# Tuning a minibinder against a trypsin-like peptidase domain

The target is a trypsin-like peptidase domain-containing protein from an Omnitrophica bacterium.

Target sequence, which may cover just one domain: MLSGLRSAVVEIIAEDASHFRKGAGVVMRRDGLIVCNMHTVQGASRILIRYDRTGRRPARIIRVFPEYDLILLKIDPPAPLSPVRLAGKQDVSLRQTVYHIGSSFLLDGTISEGRITGLGSSKSEIVHGNKDIDIIRLDIQLFKGDSGGPLFDQEGRLIGMVVAADTTRDRVSFAVPVNKIKKILSAP

Starting minibinder, 66 residues: MSLEEIFERTYEKLEQPVIDILKERGIDKDSPIGYRILRLLYKIHRIIFKFILRILGINKEVIVKV

Predicted complex (target, then binder):
Amino acid sequence: MLSGLRSAVVEIIAEDASHFRKGAGVVMRRDGLIVCNMHTVQGASRILIRYDRTGRRPARIIRVFPEYDLILLKIDPPAPLSPVRLAGKQDVSLRQTVYHIGSSFLLDGTISEGRITGLGSSKSEIVHGNKDIDIIRLDIQLFKGDSGGPLFDQEGRLIGMVVAADTTRDRVSFAVPVNKIKKILSAP
Amino acid sequence: MSLEEIFERTYEKLEQPVIDILKERGIDKDSPIGYRILRLLYKIHRIIFKFILRILGINKEVIVKV
């Protein structure tokens, strides 16, 4: 059941003249609309999205949302992509079992199970610029390049997107709740 | 410069020579082996960083974008 959700996760490759950065992104529409973190692609001269083991497409920026550290990207895929199912309401609870799926197609089966350890609390703003913060704290270990990867509930619905981790404690990480993603999808 | 920026910049300085060594050995950083090596490097960096903060008496959370 959970293994079928990997098709909604993409790898983001952001290039500039001398560096590249990697992150994850989530497929929002069959026609190639992708959400990822702004910090993954900020300053890049070229953005590539890897949507399966061999498929890569250049992405264009549709719209930037600095206040949420989110960006909408678009590719033109050769066949329809498999979008996520969004959770209806942000109906999450402490100690809820959740799953994170990484973007690395080379390490298939990297599904991280964990629990929600905090809701709505923040040390300060983890995402850019907005004091009205709604954040999900997790006990999932994250690594560099995981930002933008989906967080799923037990029914395979998107409830968040991972963004940050505490470097000083094991298994302390953070995700943006799906309601922020819904806001950017409905923005004029 | 913030502790988060220090963490990120010091990791970048460690990561690039390892990527270069892997490339010289014919190991693509995006291969299963290359990816595992870089994940291990990141774990080691976190451990060393935490140890240094503890020596300096810094007991604050350092939250970085991943």

The site includes the target's Gln141–Ser147 loop, its Val163–Asp166 strand with the following Thr167–Asp170 loop, and a helical patch around Leu107. The binder faces it with two helices, loops and a short strand near its C-terminus. All structures and effects here come from computed predictions of the interface, not from measurement.

Each round edits the current lead, the best design so far. Edits always refer to binder residues.

## The charged rim and the binder strand

Round 1 applies p.Glu12Asp/p.Lys50Arg to the starting design. Binder Glu12, in helix 1, grazes target Lys144, while Lys50, in helix 2, rests on target Thr168. Is this variant affinity-enhancing, affinity-reducing or neutral?

Result: Predicted to be affinity-enhancing, it becomes the current lead. Asp12 forms a salt bridge with target Lys144, and Arg50 adds one with target Asp170, although binder Arg46 loses a hydrogen bond to the target backbone. Better charge pairing may explain the gain, but neither edit is tested alone.

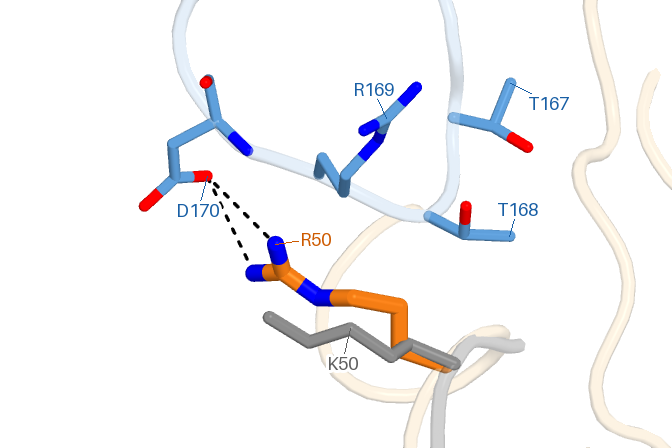
The p.Lys50Arg edit, with the old side chain gray, the new one orange and target Thr167 to Asp170 blue. Dashes in these pictures mark polar contacts in a single prediction; only those that persist from model to model count as bonds in the text.

Round 2 brings p.Val62Ala/p.Val64Ala. The binder's loop residue Val62 and strand residue Val64 make backbone hydrogen bonds to target Thr167 and Ala165, respectively, and pack against target Thr168 and Thr167. How do the edits alter the interaction?

Result: The modelled interaction is greatly diminished, and the lead stands. The binder cannot be placed reliably, so its contacts are unknown. Valine favors extended backbones more than alanine does, and may help hold this segment against the target.

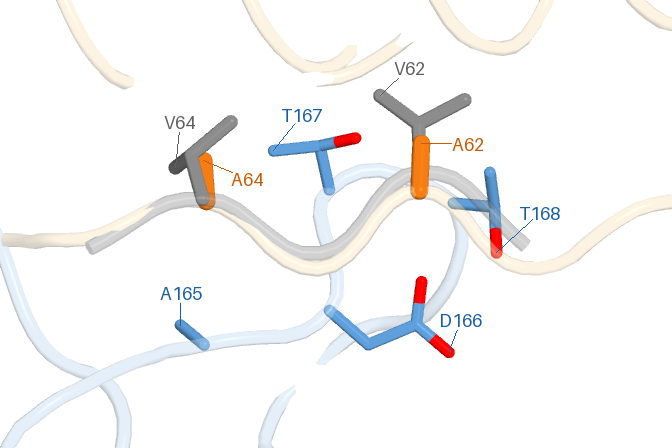
The p.Val62Ala/p.Val64Ala edits beside target Ala165 to Thr168.

Round 3 tries p.Arg50Asp/p.Lys65Ser. Binder Arg50 pairs with target Asp170, while Lys65, on the binder strand, pairs with target Asp69 and leans on His39. Is this a stronger binder than the current lead?

Result: No, it is predicted to be far weaker and is dropped. Both salt bridges go, although the packing persists and Ser65 hydrogen-bonds to target His128. Placing acidic Asp50 near target Asp170 may cost more than simply removing a bridge.

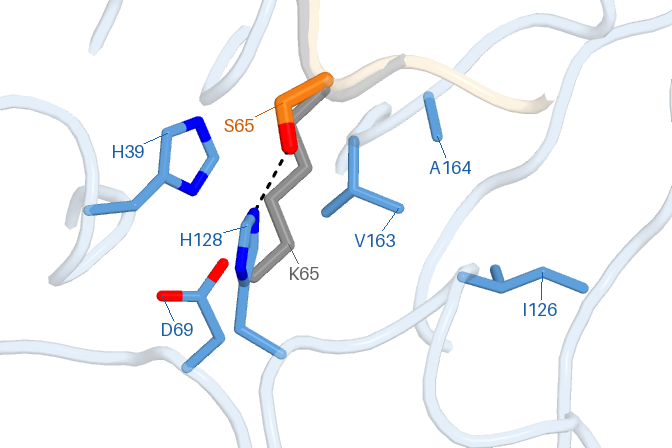
The p.Lys65Ser edit among target His39, Asp69 and His128.

## The helices over target Phe143 and Lys144

Round 4 makes p.Arg39Leu/p.Tyr42Pro in helix 2. Both original residues lie against target Phe143, and Tyr42 also meets target Lys144. Is the interaction likely to be reinforced?

Result: No, it is predicted to be undermined, so the lead stays. Leu39 meets target Leu107, and Pro42 touches only target Lys144. The pose shifts, with binder Glu8 replacing Asp12 and Glu15 as that lysine's salt-bridge partner. Proline probably distorts the helix, compounding the lost packing on target Phe143.

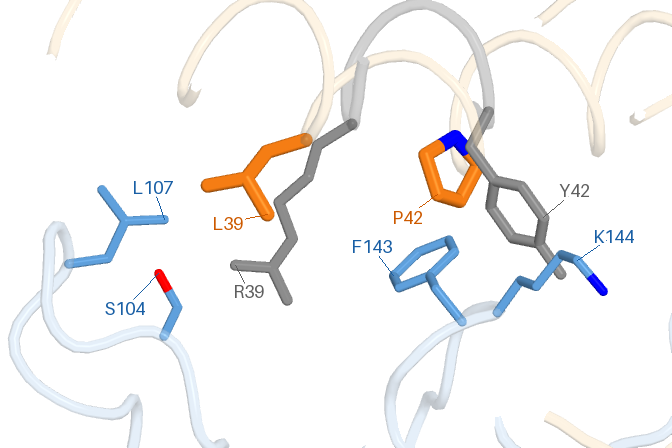
The p.Arg39Leu/p.Tyr42Pro edits near target Leu107, Phe143 and Lys144, with the old binder superimposed on the new pose.

Round 5 introduces p.Glu15Gln/p.Tyr42Glu/p.Val64Glu. Glu15, in binder helix 1, pairs with target Lys144, Tyr42 covers target Phe143 and Lys144, and Val64 sits against target Thr167. What happens to affinity?

Result: Computed affinity falls sharply, and the edits are discarded. Glu42 hydrogen-bonds to the backbone of target Lys144 and Glu64 pairs with its charge, but binder positions 12 and 15 lose their bridges to it. The new acids seem to displace existing partners while sacrificing nonpolar surface.

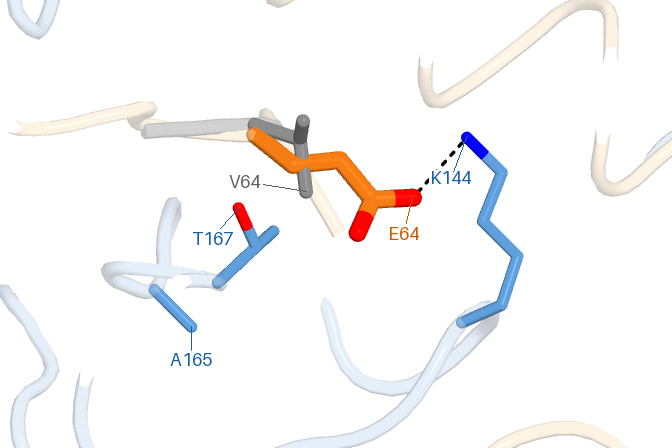
The p.Val64Glu edit with target Lys144, Ala165 and Thr167.

Round 6 tests p.Glu15Trp/p.Arg39Lys, changing a salt-bridge partner of target Lys144 and a packing partner of target Phe143. How does the variant compare with the current lead?

Result: It probably underperforms, and is set aside. Lys39 still meets target Phe143, but Trp15 finds no lasting contact. The missing salt bridge is a plausible cause, though lysine may also be an imperfect substitute for arginine.

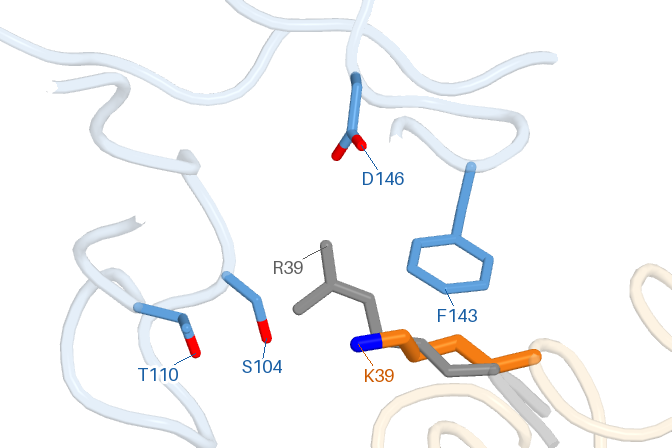
The p.Arg39Lys edit near target Ser104, Phe143 and Asp146.

## Helix 2 and the flanking loops

Round 7 combines p.Lys43Leu/p.Arg46Met/p.Glu61Arg. In binder helix 2, Lys43 touches target Phe143 and Arg46 hydrogen-bonds to the backbone of target Arg169. Binder loop residue Glu61 pairs with that arginine but lies near acidic target Asp166. Do the edits enhance affinity, reduce it or leave it alone?

Result: They enhance predicted affinity, and all three join the lead. Leu43 packs against target Gln141 and Phe143, and Met46 against target Gln141 and Thr167. Arg61 bridges to target Asp166, though it now faces a like charge in Arg169. Since position 61 trades one repulsion for another, the nonpolar packing is an appealing but unproven explanation.

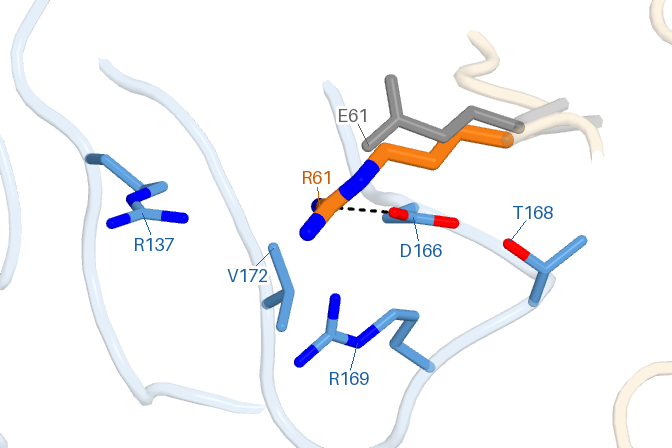
The p.Glu61Arg edit among target Arg137, Asp166 and Arg169.

Round 8 makes p.Lys29Pro/p.Tyr35Asp/p.Lys65Leu. Binder loop residue Lys29 sits near like-charged target Lys22, Tyr35 in helix 2 touches target Ser104 and Leu107, and Lys65 meets target His39 and Asp69. How does the interaction change?

Result: It is predicted to be essentially unaltered, and the lead is retained. Pro29 has no stable contact, Asp35 keeps target Leu107, and Leu65 keeps target His39 without the salt bridge. Binder Asp30 gains bridges to the target's Arg50 and Arg56 but nears its Glu11. Gains and losses may cancel.

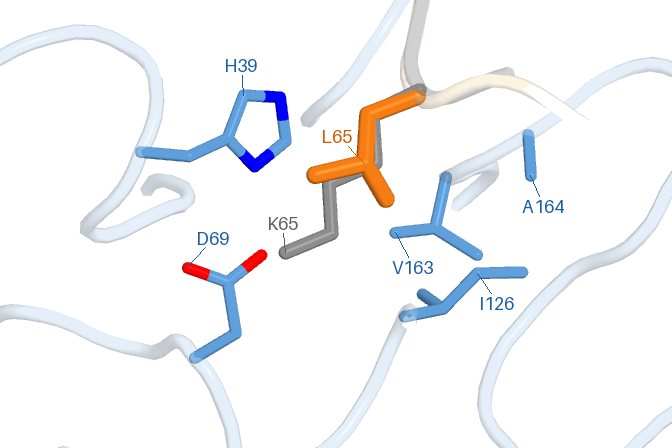
The p.Lys65Leu edit beside target His39 and Asp69.

Round 9 tries p.Arg50Asn/p.Lys60Ala. Binder Arg50 lies along target Thr168 and Arg169 and pairs with Asp170, while binder loop residue Lys60 only brushes target Thr168. Does this variant bind more strongly?

Result: No, it is expected to be about equivalent and is not adopted. Ala60 remains peripheral. Asn50 retains packing on target Thr168 and hydrogen-bonds to the backbone of Thr167, which may offset the lost bridge.

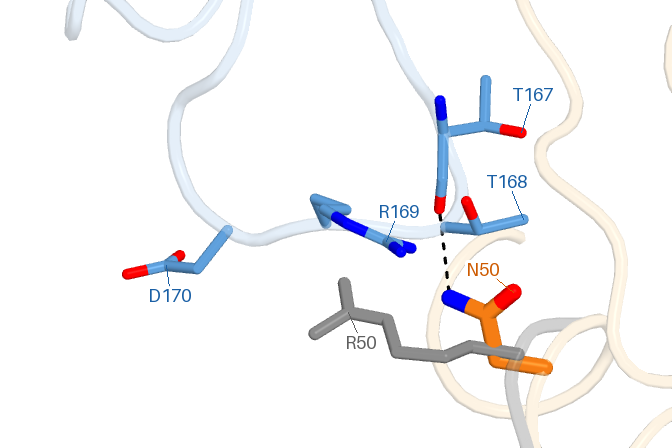
The p.Arg50Asn edit against target Thr167 to Asp170.

Round 10 introduces p.Tyr11Met/p.Tyr42His. Both tyrosines, one from each binder helix, press on target Lys144, and Tyr42 also touches target Phe143. Are the edits likely to reinforce binding?

Result: No, modelled binding is undermined, and the lead holds. Met11 makes no consistent contact, His42 keeps only target Phe143, and binder Leu43 loses target Gln141. Large aromatic rings appear useful around that lysine's long hydrocarbon stem.

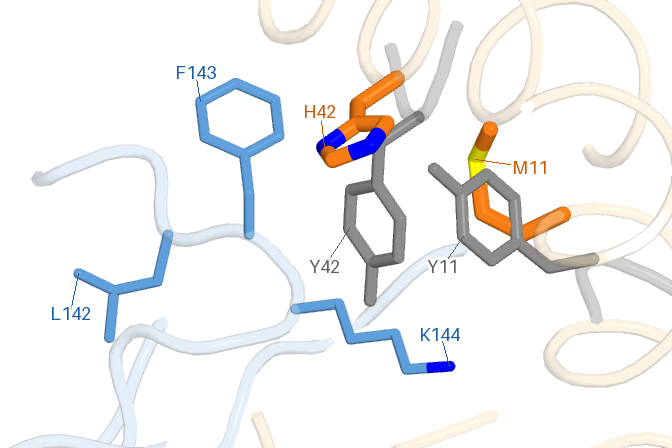
The p.Tyr11Met/p.Tyr42His edits around target Leu142, Phe143 and Lys144.

Round 11 applies p.Pro32Phe/p.Arg39Leu to helix 2, where Pro32 rests on target Leu107 and Arg39 on target Phe143. What does this do to affinity?

Result: It lowers predicted affinity, and neither edit is kept. Phe32 scarcely reaches target Leu107, while Leu39 still meets target Phe143. Arginine's flat, charged tip may suit that aromatic ring better, though the weaker contact at position 32 could also be responsible.

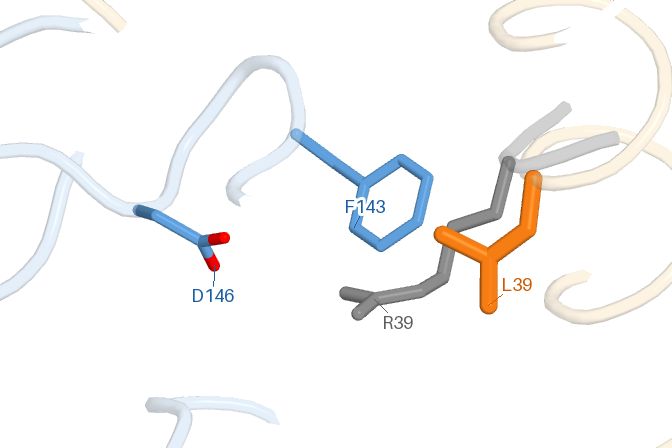
The p.Arg39Leu edit with target Phe143 and Asp146.

## The binder tail and its neighbors

Round 12 tests p.Leu43Ala/p.Ile63Leu. Binder Leu43 covers target Gln141 and Phe143, and Ile63, on the binder strand, packs against target Asp166 and Phe174. How does this variant fare against the current lead?

Result: It probably underperforms, leaving the lead in place. Ala43 hardly contacts target Phe143, whereas Leu63 keeps the same partners. Lost bulk at position 43 is the more visible explanation, but altered branching at 63 may matter too.

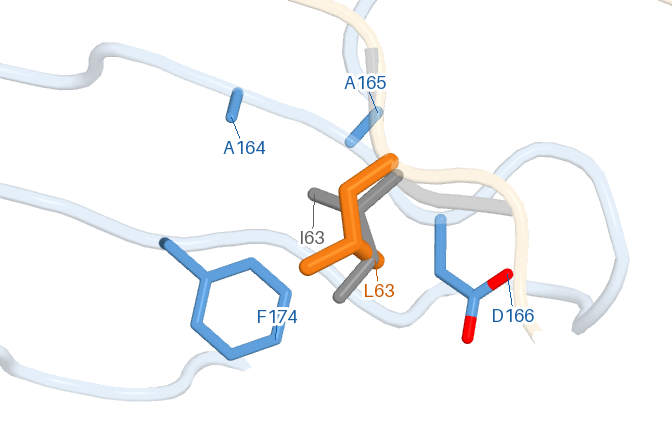
The p.Ile63Leu edit beside target Asp166 and Phe174.

Round 13 brings p.Asp30Pro/p.Ile63Gly/p.Val66Ile. Binder loop residue Asp30 pairs with target Lys22, and Ile63 meets target Asp166 and Phe174. The binder's terminal Val66 nestles among target Leu142, Phe143, Asp146, Ser147 and Ala164. Is the variant affinity-enhancing, affinity-reducing or neutral?

Result: It is computed to be strongly affinity-reducing and is rejected. Pro30 loses the salt bridge, and Gly63 loses nearly all packing. Ile66 still fills the pocket but gives up a backbone hydrogen bond to target Asp146. These losses probably add up, and flexible glycine may also loosen the strand.

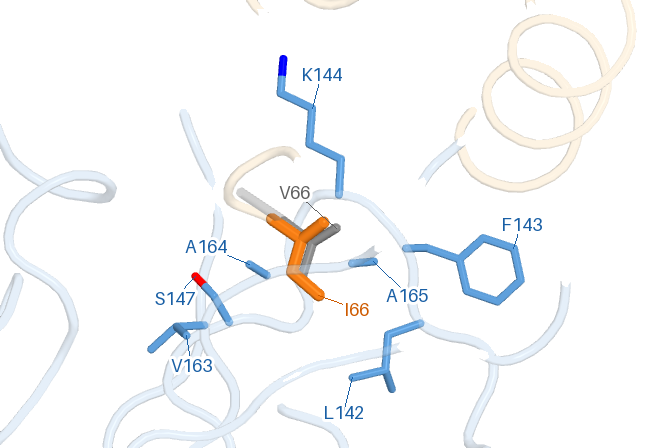
The p.Val66Ile edit among target Leu142, Phe143, Ser147 and Val163.

Round 14 makes p.Arg36Met/p.Met46His/p.Lys65Thr. Arg36, in binder helix 2, skims target Leu107, Met46 lies on target Gln141 and Thr167, and Lys65 engages target His39 and Asp69. How is the interaction affected?

Result: The predicted interaction is diminished, so the lead continues. Met36 has no regular partner, and Thr65 lacks the salt bridge. His46 gains hydrogen bonds to the backbone of target Asp166 and Thr167 but leaves Gln141. The new bonds apparently fail to repay the lost packing and charge pairing.

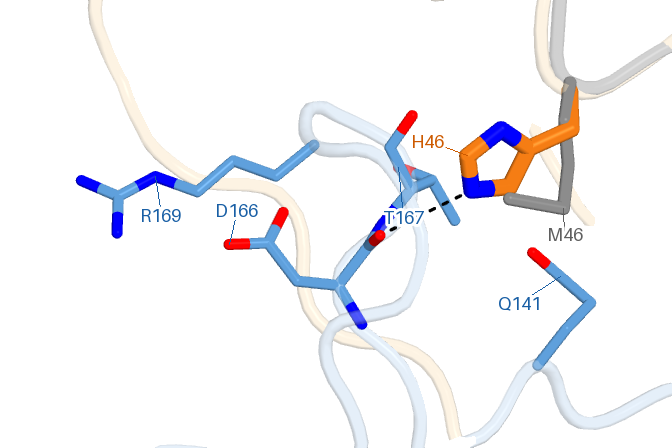
The p.Met46His edit near target Gln141, Asp166 and Thr167.

Round 15 combines p.Tyr11Ile/p.Arg50Tyr/p.Val62Tyr. Binder Tyr11 touches target Lys144, Arg50 spans target Thr168 to Asp170, and Val62 runs alongside target Thr167 and Thr168. Is this a stronger binder?

Result: No, it is predicted to be much weaker and goes no further. No dependable bound arrangement emerges, so contacts cannot explain the drop. Crowding by two tyrosines near target Thr168 is one possibility.

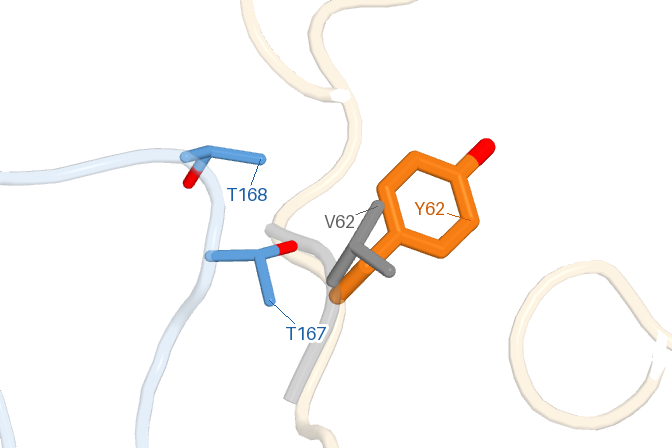
The p.Val62Tyr edit next to target Thr167 and Thr168.

## Around target Leu142 and Arg169

Round 16 tries p.Pro32Lys/p.Tyr42Trp. Binder Pro32 contacts target Leu107, and Tyr42 lies across target Phe143 and Lys144. Is the interaction likely to be reinforced?

Result: Yes, it is predicted to be reinforced, and this becomes the current lead. Trp42 preserves the packing and adds a hydrogen bond to the backbone of target Leu142. Lys32 meets target Asp108, which also gains a salt bridge from binder Arg39. Tryptophan's broad ring and NH donor plausibly suit this loop, though either edit could supply the gain.

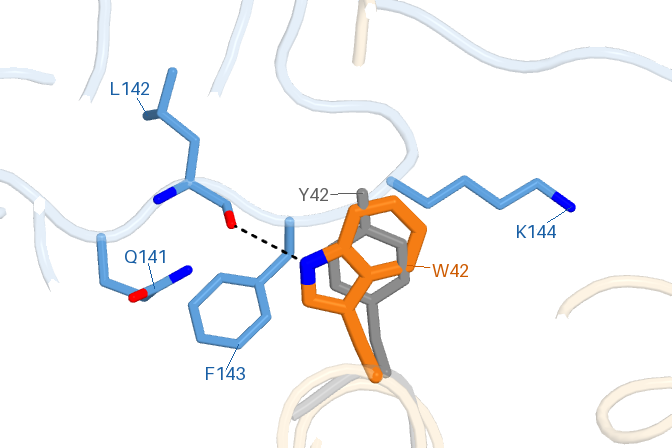
The p.Tyr42Trp edit over target Gln141 to Lys144.

Round 17 introduces p.Met46Lys/p.Arg61His/p.Lys65Glu. Binder Met46 rests on target Gln141 and Thr167, while binder Arg61 and Lys65 pair with target Asp166 and Asp69, respectively. What do the edits do to affinity?

Result: They lower modelled affinity and are not carried forward. Lys46 hydrogen-bonds to target Gln141, and His61 to target Thr168 and Arg169. Both salt bridges vanish, however, and Glu65 faces the like charge of target Asp69, which may outweigh the new bonds.

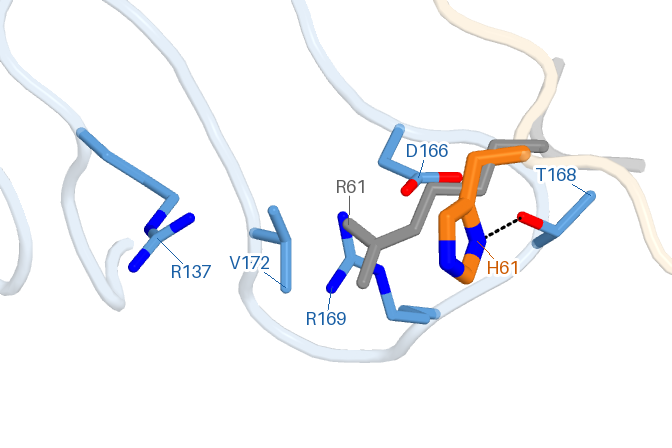
The p.Arg61His edit among target Asp166, Thr168 and Arg169.

## The whole interface

The best design comes from round 16 and carries p.Glu12Asp/p.Pro32Lys/p.Tyr42Trp/p.Lys43Leu/p.Arg46Met/p.Lys50Arg/p.Glu61Arg. It is predicted to far outperform the starting design, with a confidently modelled interface.

Its sequence: MSLEEIFERTYDKLEQPVIDILKERGIDKDSKIGYRILRLLWLIHMIIFRFILRILGINKRVIVKV

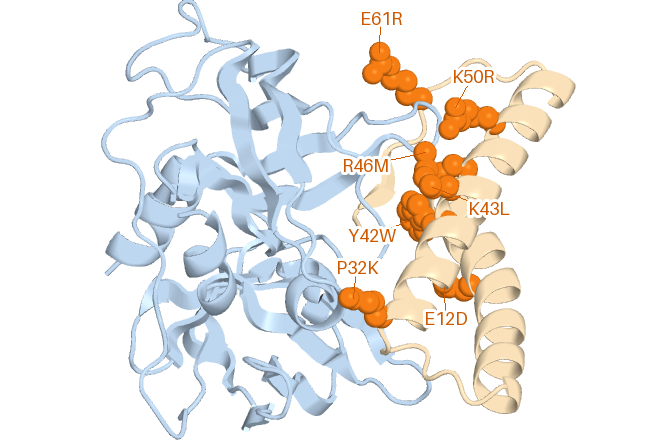
The final complex, with the target pale blue, the binder pale orange and side chains that differ from the start as orange spheres.

Because every round combines edits, preferences at single positions are inferences. The predictions favor a binder tail of branched nonpolar residues, with Val62, Ile63 and Val64 running along target Ala165 to Thr168 and Val66 seated in the pocket. They also favor large aromatics at binder positions 11 and 42 against target Lys144, with acidic partners for that lysine at 12 and 15. On helix 2, the preferred set is Arg39, Trp42 and nonpolar Leu43 and Met46, together covering target Gln141, Phe143 and Thr167.

At the rim, binder Arg50, Arg61 and Lys65 complement target aspartates, although variants containing Asn50 or Leu65 hold level. The predictions disfavor acids at binder positions 50 and 65, alanine, glycine, glutamate or tyrosine where tried in the tail, proline in the middle of helix 2, and giving up packing around target Phe143 and Lys144.